Single changes to an antibody Fv against a ribosomal S13/S15 protein

The target was the ribosomal protein S13/S15 N-terminal domain-containing protein from Mesangiospermae.

Target sequence: MCITVKCYLGLAPEIPEDLYHLIKKAVAIRKHLERNRKDKDSKFRLILVESRIHRLARYYKRTKKLPPVWKYESTTASTLVA

Starting Fv, numbered sequentially along each chain: VH: EVKLLESGPGLVQPSQTLSLTCTVSGFSPPLYMDSWVRQPPGKGLEWIAAIINSGDTLYNSALKSRLSINRDTSKSQVFLKMNSLQTEDTAIYFCTRLEVKELEFYWGPGTMVTVSS VL: DIQMTQSPPSLSASLGDKVTITCQASQDVDSFLAWYQQKPGKAPRQLIRYASSLSLGTPSRFSGSGSGRDFSFSISNVASEDIASYYCLQLESLWTFGAGTKLEIK

Structure prediction before any mutation:
């Protein structure tokens, strides 16, 4: 998935579709939790989604579909998705 | 290696409160989630409660009014309390720990709880 | 709450067979579904996580597929040590197990 100007210009790698989907899900859950801090189910859901993101990112770095320096940051993840 | 061991009363009378302890030994990962799962004899598995590093808790919606999960991180113990026991609460109770970064589940051997007069 | 409908409730297979178990979720659970094996008198063991990823130590003859609401679990080349009950578990919301499938070898 190309979602940044750098990616469209060939300056950054595409994010694999399944990883992009998970990042988008995590951003949506985090945004929901900003308005609904007592929603414990969503808090647990976010933990599992972010766990999957980290595992997939590690796999894609190992198989060279992501740069080894690529990093998921929960605080800036919204900049990775539309 | 993470190892879990459940302990409990074995036999309890109806209307009483169940208290279970899960003792976790071995490596303590930085991020984990602990849960209780039960299984009535000859029946399927039922997830009943969870607690995460922050102390936040999540409960099975059908049982929520009767449940409390707590922990003592200094002793590596997780506790389950269930009020107003009935015979339908007879089950093997398992504790399990999810190591979050590696997505690894560790299970105890379970402890049998019988609710009977 | 999300209900998991697991089929069939029991299976009888010969050694070397391929068997397939299904779970259907009442709501979209994305790929947050695991498959568990439980032998009599033992704790459950996770075989598959995230619908299709083998857990550590799971033989490659086990497989899983699906996303959203429809999921499948298969054992190829069934062996005698596969006699167990099998459960799906959704991890999307309030975590619920399917009712289970008992596998017997005839």
């Amino acid at each position: 998935m190309c979602i940044t100007v750098k990616c469209y210009l060939g300056l950054a790698p595409e994010i694999p579709e399944d990883l992009y989907h998970l990042i988008k899900k995590a951003v949506a859950i985090r945004k929901h939790l900003e308005r609904n801090r007592k929603d414990k189910d969503s808090k647990f859901r976010l933990i599992l989604v972010e766990s999957r993101i980290h595992r997939l990112a590690r796999y894609y770095k190992r198989t060279k579909k992501l740069p080894p320096v690529w990093k998921y940051e929960s605080t800036t993840a919204s900049t990775l998705v539309a | 290696e993470v190892k879990l061991l459940e302990s409990g009363p074995g036999l309890v009378q109806p209307s009483q409160t169940l208290s279970l302890t899960c003792t976790v030994s071995g490596f303590s990962p930085p991020l984990y989630m602990d849960s209780w799962v039960r299984q009535p004899p000859g029946k399927g598995l039922e997830w009943i409660a969870a607690i995460i590093n922050s102390g936040d808790t999540l409960y099975n919606s059908a049982l929520k009014s009767r449940l409390s999960i707590n922990r003592d991180t200094s002793k590596s113990q997780v506790f389950l309390k269930m009020n107003s026991l009935q015979t339908e609460d007879t089950a093997i109770y398992f504790c399990t720990r999810l190591e979050v970064k590696e997505l690894e589940f560790y299970w105890g051997p379970g402890t049998m709880v019988t609710v009977s007069s | 709450d999300i209900q998991m409908t697991q089929s069939p409730p029991s299976l009888s297979a010969s050694l070397g067979d391929k068997v397939t178990i299904t779970c259907q979720a009442s709501q979209d659970v994305d790929s947050f579904l695991a498959w568990y094996q439980q032998k009599p008198g033992k704790a459950p063991r996770q075989l598959i996580r995230y619908a299709s990823s083998l857990s550590l130590g799971t033989p490659s003859r086990f497989s899983g597929s699906g996303s959203g609401r429809d999921f499948s679990f298969s054992i190829s080349n069934v062996a005698s040590e596969d006699i167990a009950s099998y459960y799906c578990l959704q991890l999307e919301s309030l975590w619920t197990f399917g009712a289970g499938t008992k596998l017997e070898i005839k």

All structures and shifts in binding described here were computed predictions, not measurements.

The first trial was VH Ile52Leu, in CDR-H2, where the isoleucine lay against the target's Phe44 and Ile47. Compared with the starting design, the initial baseline, it was predicted to reduce affinity sharply. No reliable binding pose emerged. Leucine is similarly hydrophobic, so the branching of the side chain may have mattered.

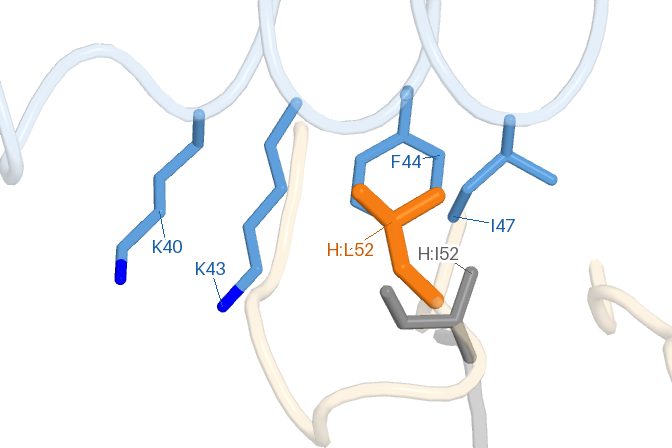
VH Ile52Leu overlaid on the baseline pose, with the old side chain gray, the new one orange, and target Lys40, Lys43, Phe44 and Ile47 blue. Dashes in these pictures mark polar contacts in a single prediction; the description keeps to bonds found in a majority of the models.

VL Glu92His replaced a CDR-L3 glutamate that formed salt bridges with target Lys25 and Arg45 and a backbone hydrogen bond to Arg45. It lowered predicted affinity far below the baseline. The complex could not be placed with confidence, plausibly because a mostly neutral histidine cannot balance those positive charges.

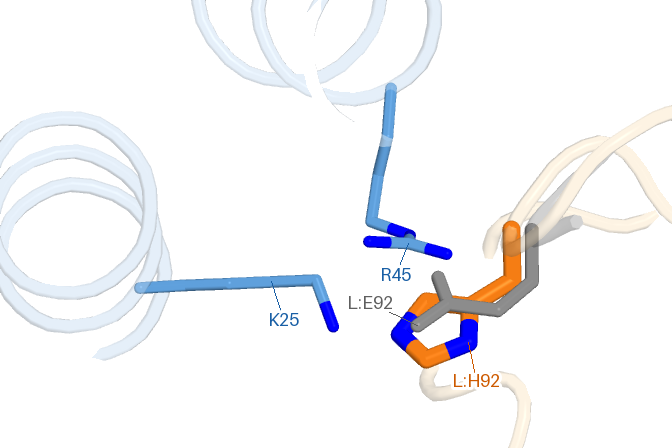
VL Glu92His overlaid on the baseline pose, with target Lys25 and Arg45.

VL Ser93Asp altered the next residue, which hydrogen-bonded to target Asp41. In this variant, the modelled interaction was greatly weakened. The pose was uncertain, but repulsion between neighboring carboxylates was a likely cause.

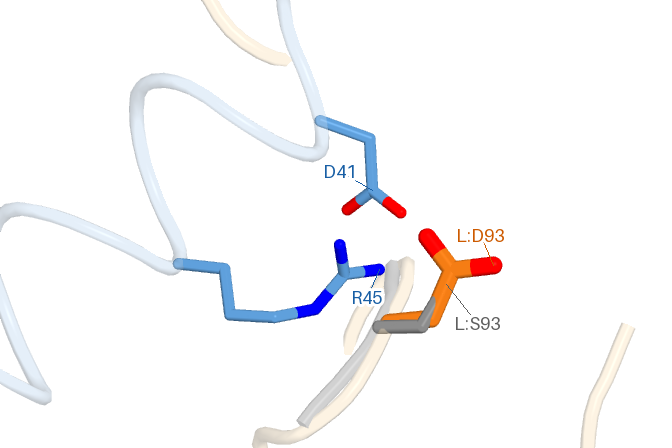
VL Ser93Asp overlaid on the baseline pose, with target Asp41 and Arg45.

VL Glu92Asp shortened the acid that paired with target Lys25 and Arg45. It was predicted to reduce affinity severely, and gave no dependable pose. Charge alone seemed insufficient without glutamate's reach.

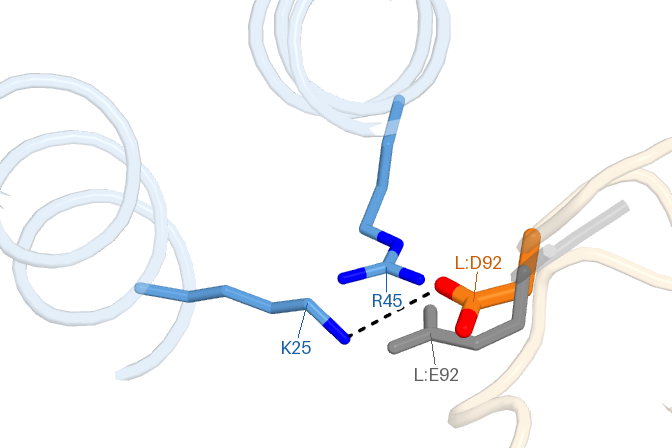
VL Glu92Asp with target Lys25 and Arg45.

VL Tyr50Lys, in CDR-L2, replaced a ring resting against target Arg52. It lowered computed affinity steeply and left the binding mode unresolved. Aromatic rings pair well with arginine, whereas lysine probably brought an unwelcome positive charge.

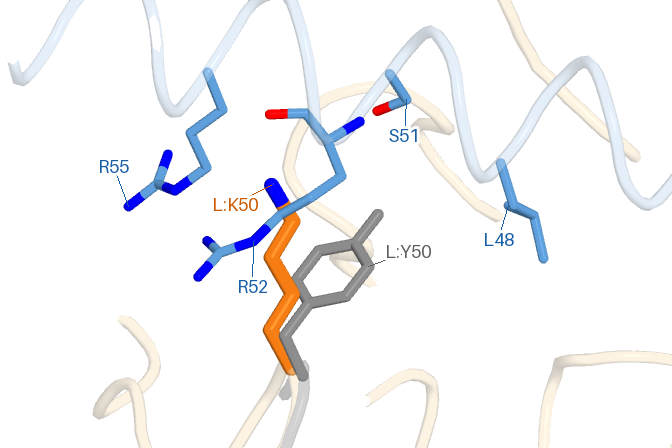
VL Tyr50Lys overlaid on the baseline pose, with target Leu48, Ser51, Arg52 and Arg55.

VH Ile52Lys returned to the isoleucine touching target Phe44 and Ile47. The predicted interaction was much weaker, with no trustworthy pose. As with leucine, isoleucine's fit was presumably lost, this time with a charge added beside a hydrophobic patch.

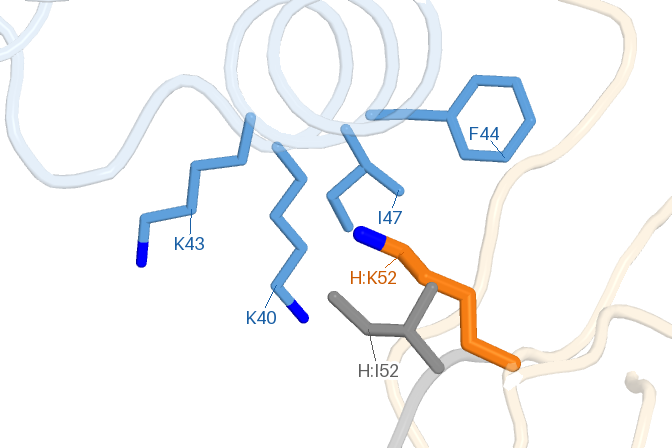
VH Ile52Lys with target Lys40, Lys43, Phe44 and Ile47.

VH Glu102Met exchanged the CDR-H3 acid that formed a salt bridge with target Arg58. Against the baseline, it was predicted to reduce affinity greatly. No new contacts could be assigned, but methionine offers length without charge, suggesting that the ion pair mattered.

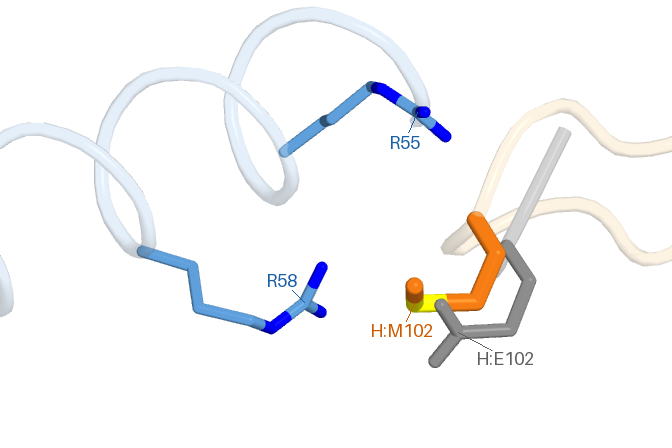
VH Glu102Met with target Arg55 and Arg58.

VL Ser53Thr added a methyl group to a CDR-L2 residue that only grazed target Arg52. It lowered predicted affinity sharply, and no convincing pose was found. So marginal a contact did not explain the loss.

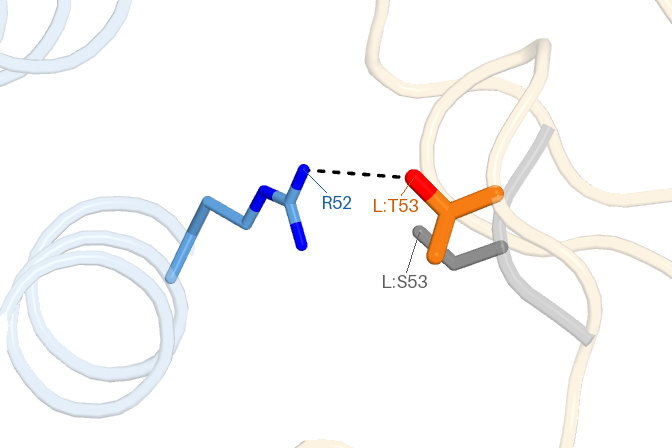
VL Ser53Thr with target Arg52.

VH Asp56Asn neutralized a CDR-H2 aspartate that nestled against target Lys40 and Lys43 and formed salt bridges with them. The modelled interaction was greatly weakened and its geometry became uncertain. Because asparagine is nearly the same shape, the missing charge was the likely reason.

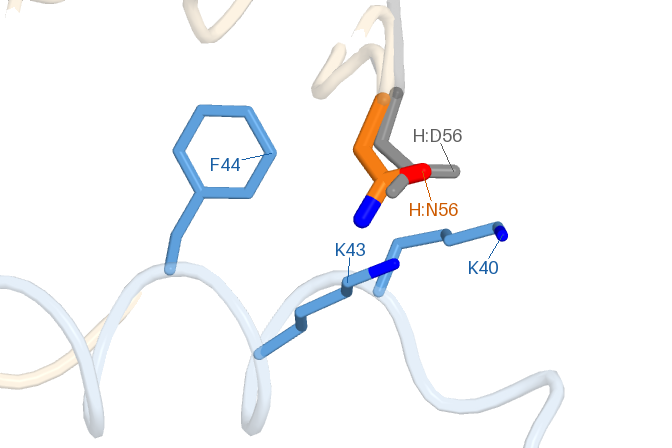
VH Asp56Asn overlaid on the baseline pose, with target Lys40, Lys43 and Phe44.

VH Asp56Trp put a large aromatic in place of that same lysine-paired acid. It was predicted to reduce affinity severely, without a reliable pose. Any packing of indole against lysine apparently could not replace the salt bridges.

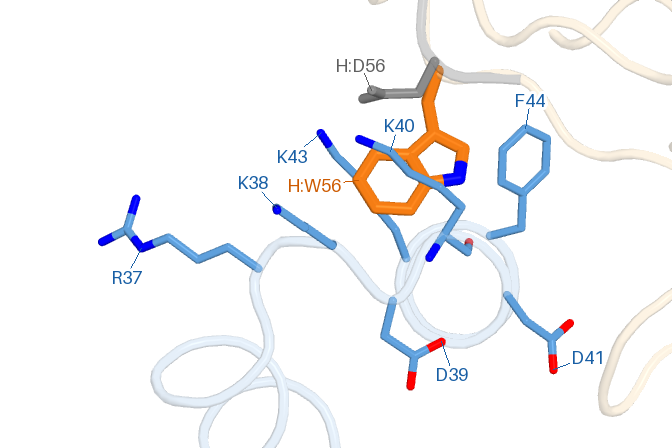
VH Asp56Trp overlaid on the baseline pose, with target Arg37 through Asp41, Lys43 and Phe44.

VL Trp95Met replaced the CDR-L3 tryptophan lying against target Leu48. Computed affinity fell far below the baseline, and the pose was undetermined. A thin, flexible chain may have been unable to fill the space occupied by the broad ring.

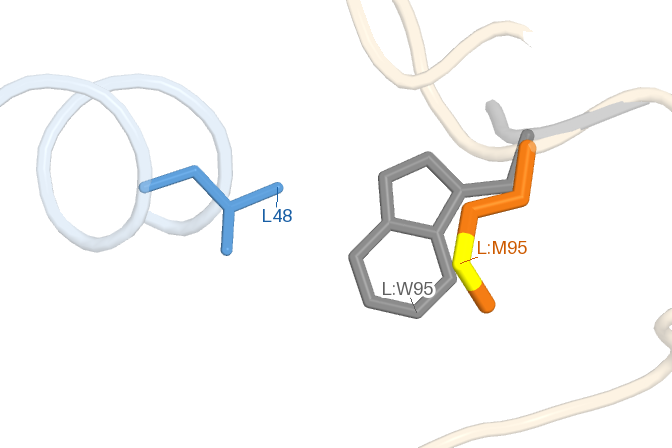
VL Trp95Met overlaid on the baseline pose, with target Leu48.

VL Tyr50Ile swapped the ring beside target Arg52 for a branched aliphatic group. The predicted interaction was much weakened, again with no settled pose. Together with the lysine result, this suggested that the arginine preferred a flat ring.

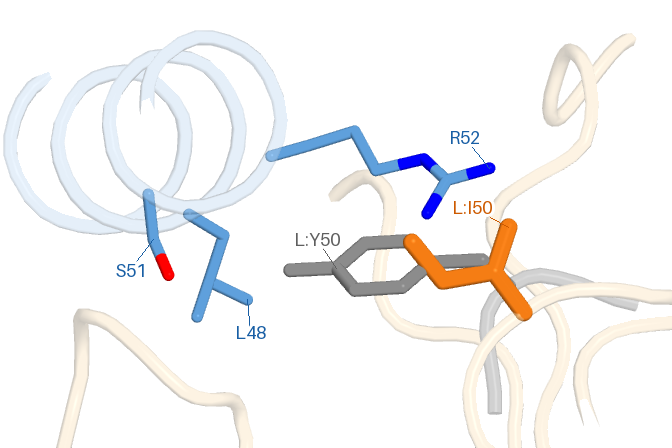
VL Tyr50Ile overlaid on the baseline pose, with target Leu48, Ser51 and Arg52.

VL Asp30Glu lengthened a CDR-L1 acid that touched and hydrogen-bonded to target His21 while pairing with target Lys25. It was predicted to reduce affinity greatly. The new contacts were unresolved, but the extra methylene may have carried the carboxylate out of register with its partners.

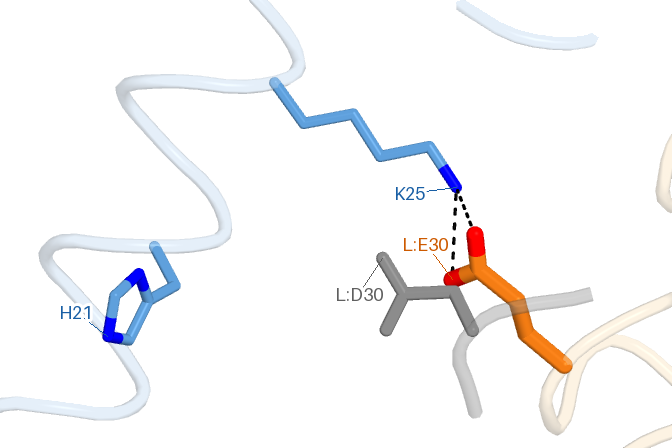
VL Asp30Glu with target His21 and Lys25.

VL Leu94Lys altered a CDR-L3 residue that leaned on target Asp41 and made a backbone hydrogen bond to it. The change raised predicted affinity and was carried forward as the new baseline. The hydrogen bond survived, while the packing against Asp41 was lost, as was that of VH Met33 against target Ile47. A positive charge near the aspartate may have helped, although no salt bridge appeared.

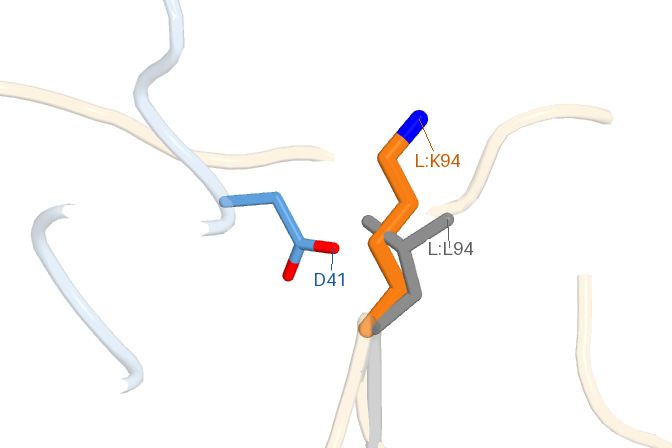
VL Leu94Lys with target Asp41.

VL Tyr50His, made on that baseline, substituted a smaller ring for the tyrosine against target Arg52. The modelled interaction was roughly preserved, and the baseline kept its tyrosine. Histidine also lay against Arg52, consistent with a preference for a ring. However, lysine and isoleucine had been tried before VL Lys94 was present, so the comparison was imperfect.

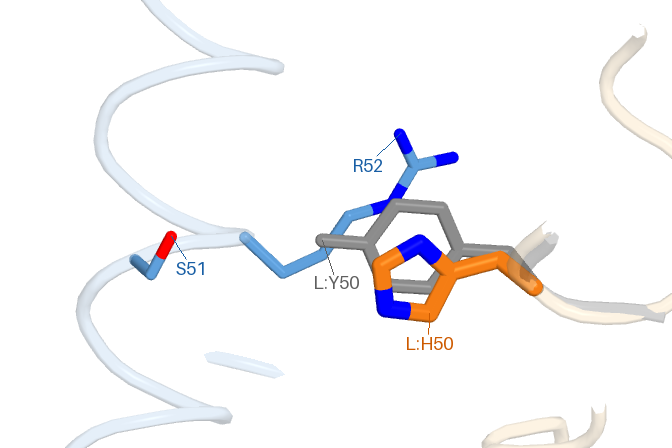
VL Tyr50His with target Ser51 and Arg52.

VH Thr57Ala trimmed a CDR-H2 residue that only brushed target Lys40 and Phe44. It was predicted to enhance affinity, and joined VL Leu94Lys in the baseline. Alanine remained just as peripheral, but contacts shifted elsewhere. VH Met33 regained target Ile47 and reached Leu48, while VH Lys101 came near the like-charged target Arg58. VL Asp30 stopped packing against target His21, and VL Phe32 against target Lys25. The smaller residue may have let the Fv settle differently on the hydrophobic patch, outweighing those costs.

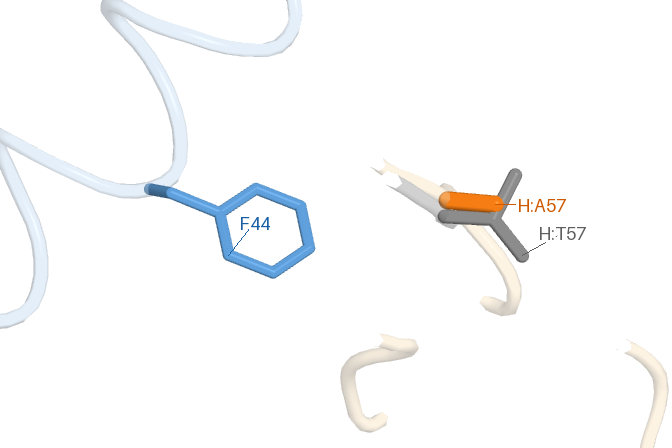
VH Thr57Ala with target Phe44.

VL Ser53Thr was tried again on this baseline, where the serine had no persistent contact with the target. It kept predicted affinity at about the baseline level and was not retained. Threonine grazed target Arg52, and VL Tyr50 lost its packing against target Arg55. The contrast with the earlier trial suggested that the starting complex was more easily disrupted, so its large losses may have overstated how strict some positions were.

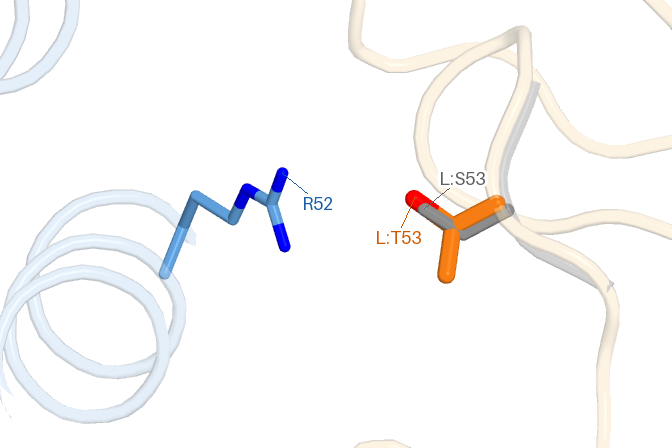
VL Ser53Thr with target Arg52.

The best design combined VL Leu94Lys with VH Thr57Ala and was predicted to bind far better than the start. Its interface was modelled with confidence, and in it VL Lys94 packed against target Asp41 as well as keeping the backbone hydrogen bond.

Final sequence: VH: EVKLLESGPGLVQPSQTLSLTCTVSGFSPPLYMDSWVRQPPGKGLEWIAAIINSGDALYNSALKSRLSINRDTSKSQVFLKMNSLQTEDTAIYFCTRLEVKELEFYWGPGTMVTVSS VL: DIQMTQSPPSLSASLGDKVTITCQASQDVDSFLAWYQQKPGKAPRQLIRYASSLSLGTPSRFSGSGSGRDFSFSISNVASEDIASYYCLQLESKWTFGAGTKLEIK

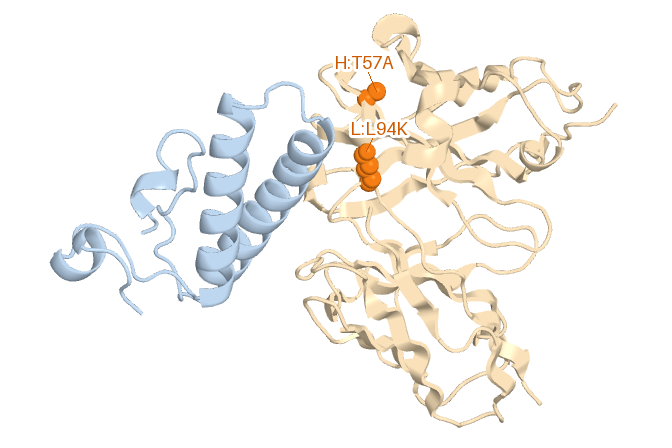
The whole final complex, with the target pale blue, the binder pale orange, and the side chains of VL Lys94 and VH Ala57 as orange spheres.

Overall, the predictions favored a binder that covered the target's helical patch of Phe44, Ile47 and Leu48 with well-fitted hydrophobic side chains. VH Met33, Ala50, Ile52 and Leu58 did this together with VL Phe32 and Trp95, and the trials supported isoleucine's shape at VH 52 and the large ring at VL 95. Around that patch they favored acids facing the target's basic residues: VH Asp56 for Lys40 and Lys43, VH Glu102 for Arg55 and Arg58, VL Asp30 for Lys25, and VL Glu92 for Lys25 and Arg45. They also favored a ring at VL 50 against target Arg52, serine at VL 93 and lysine at VL 94 beside target Asp41, and a small alanine at VH 57. At least on the starting design, they argued against neutralizing or resizing the paired acids, placing an acid beside target Asp41, or putting lysine against the hydrophobic patch or target Arg52.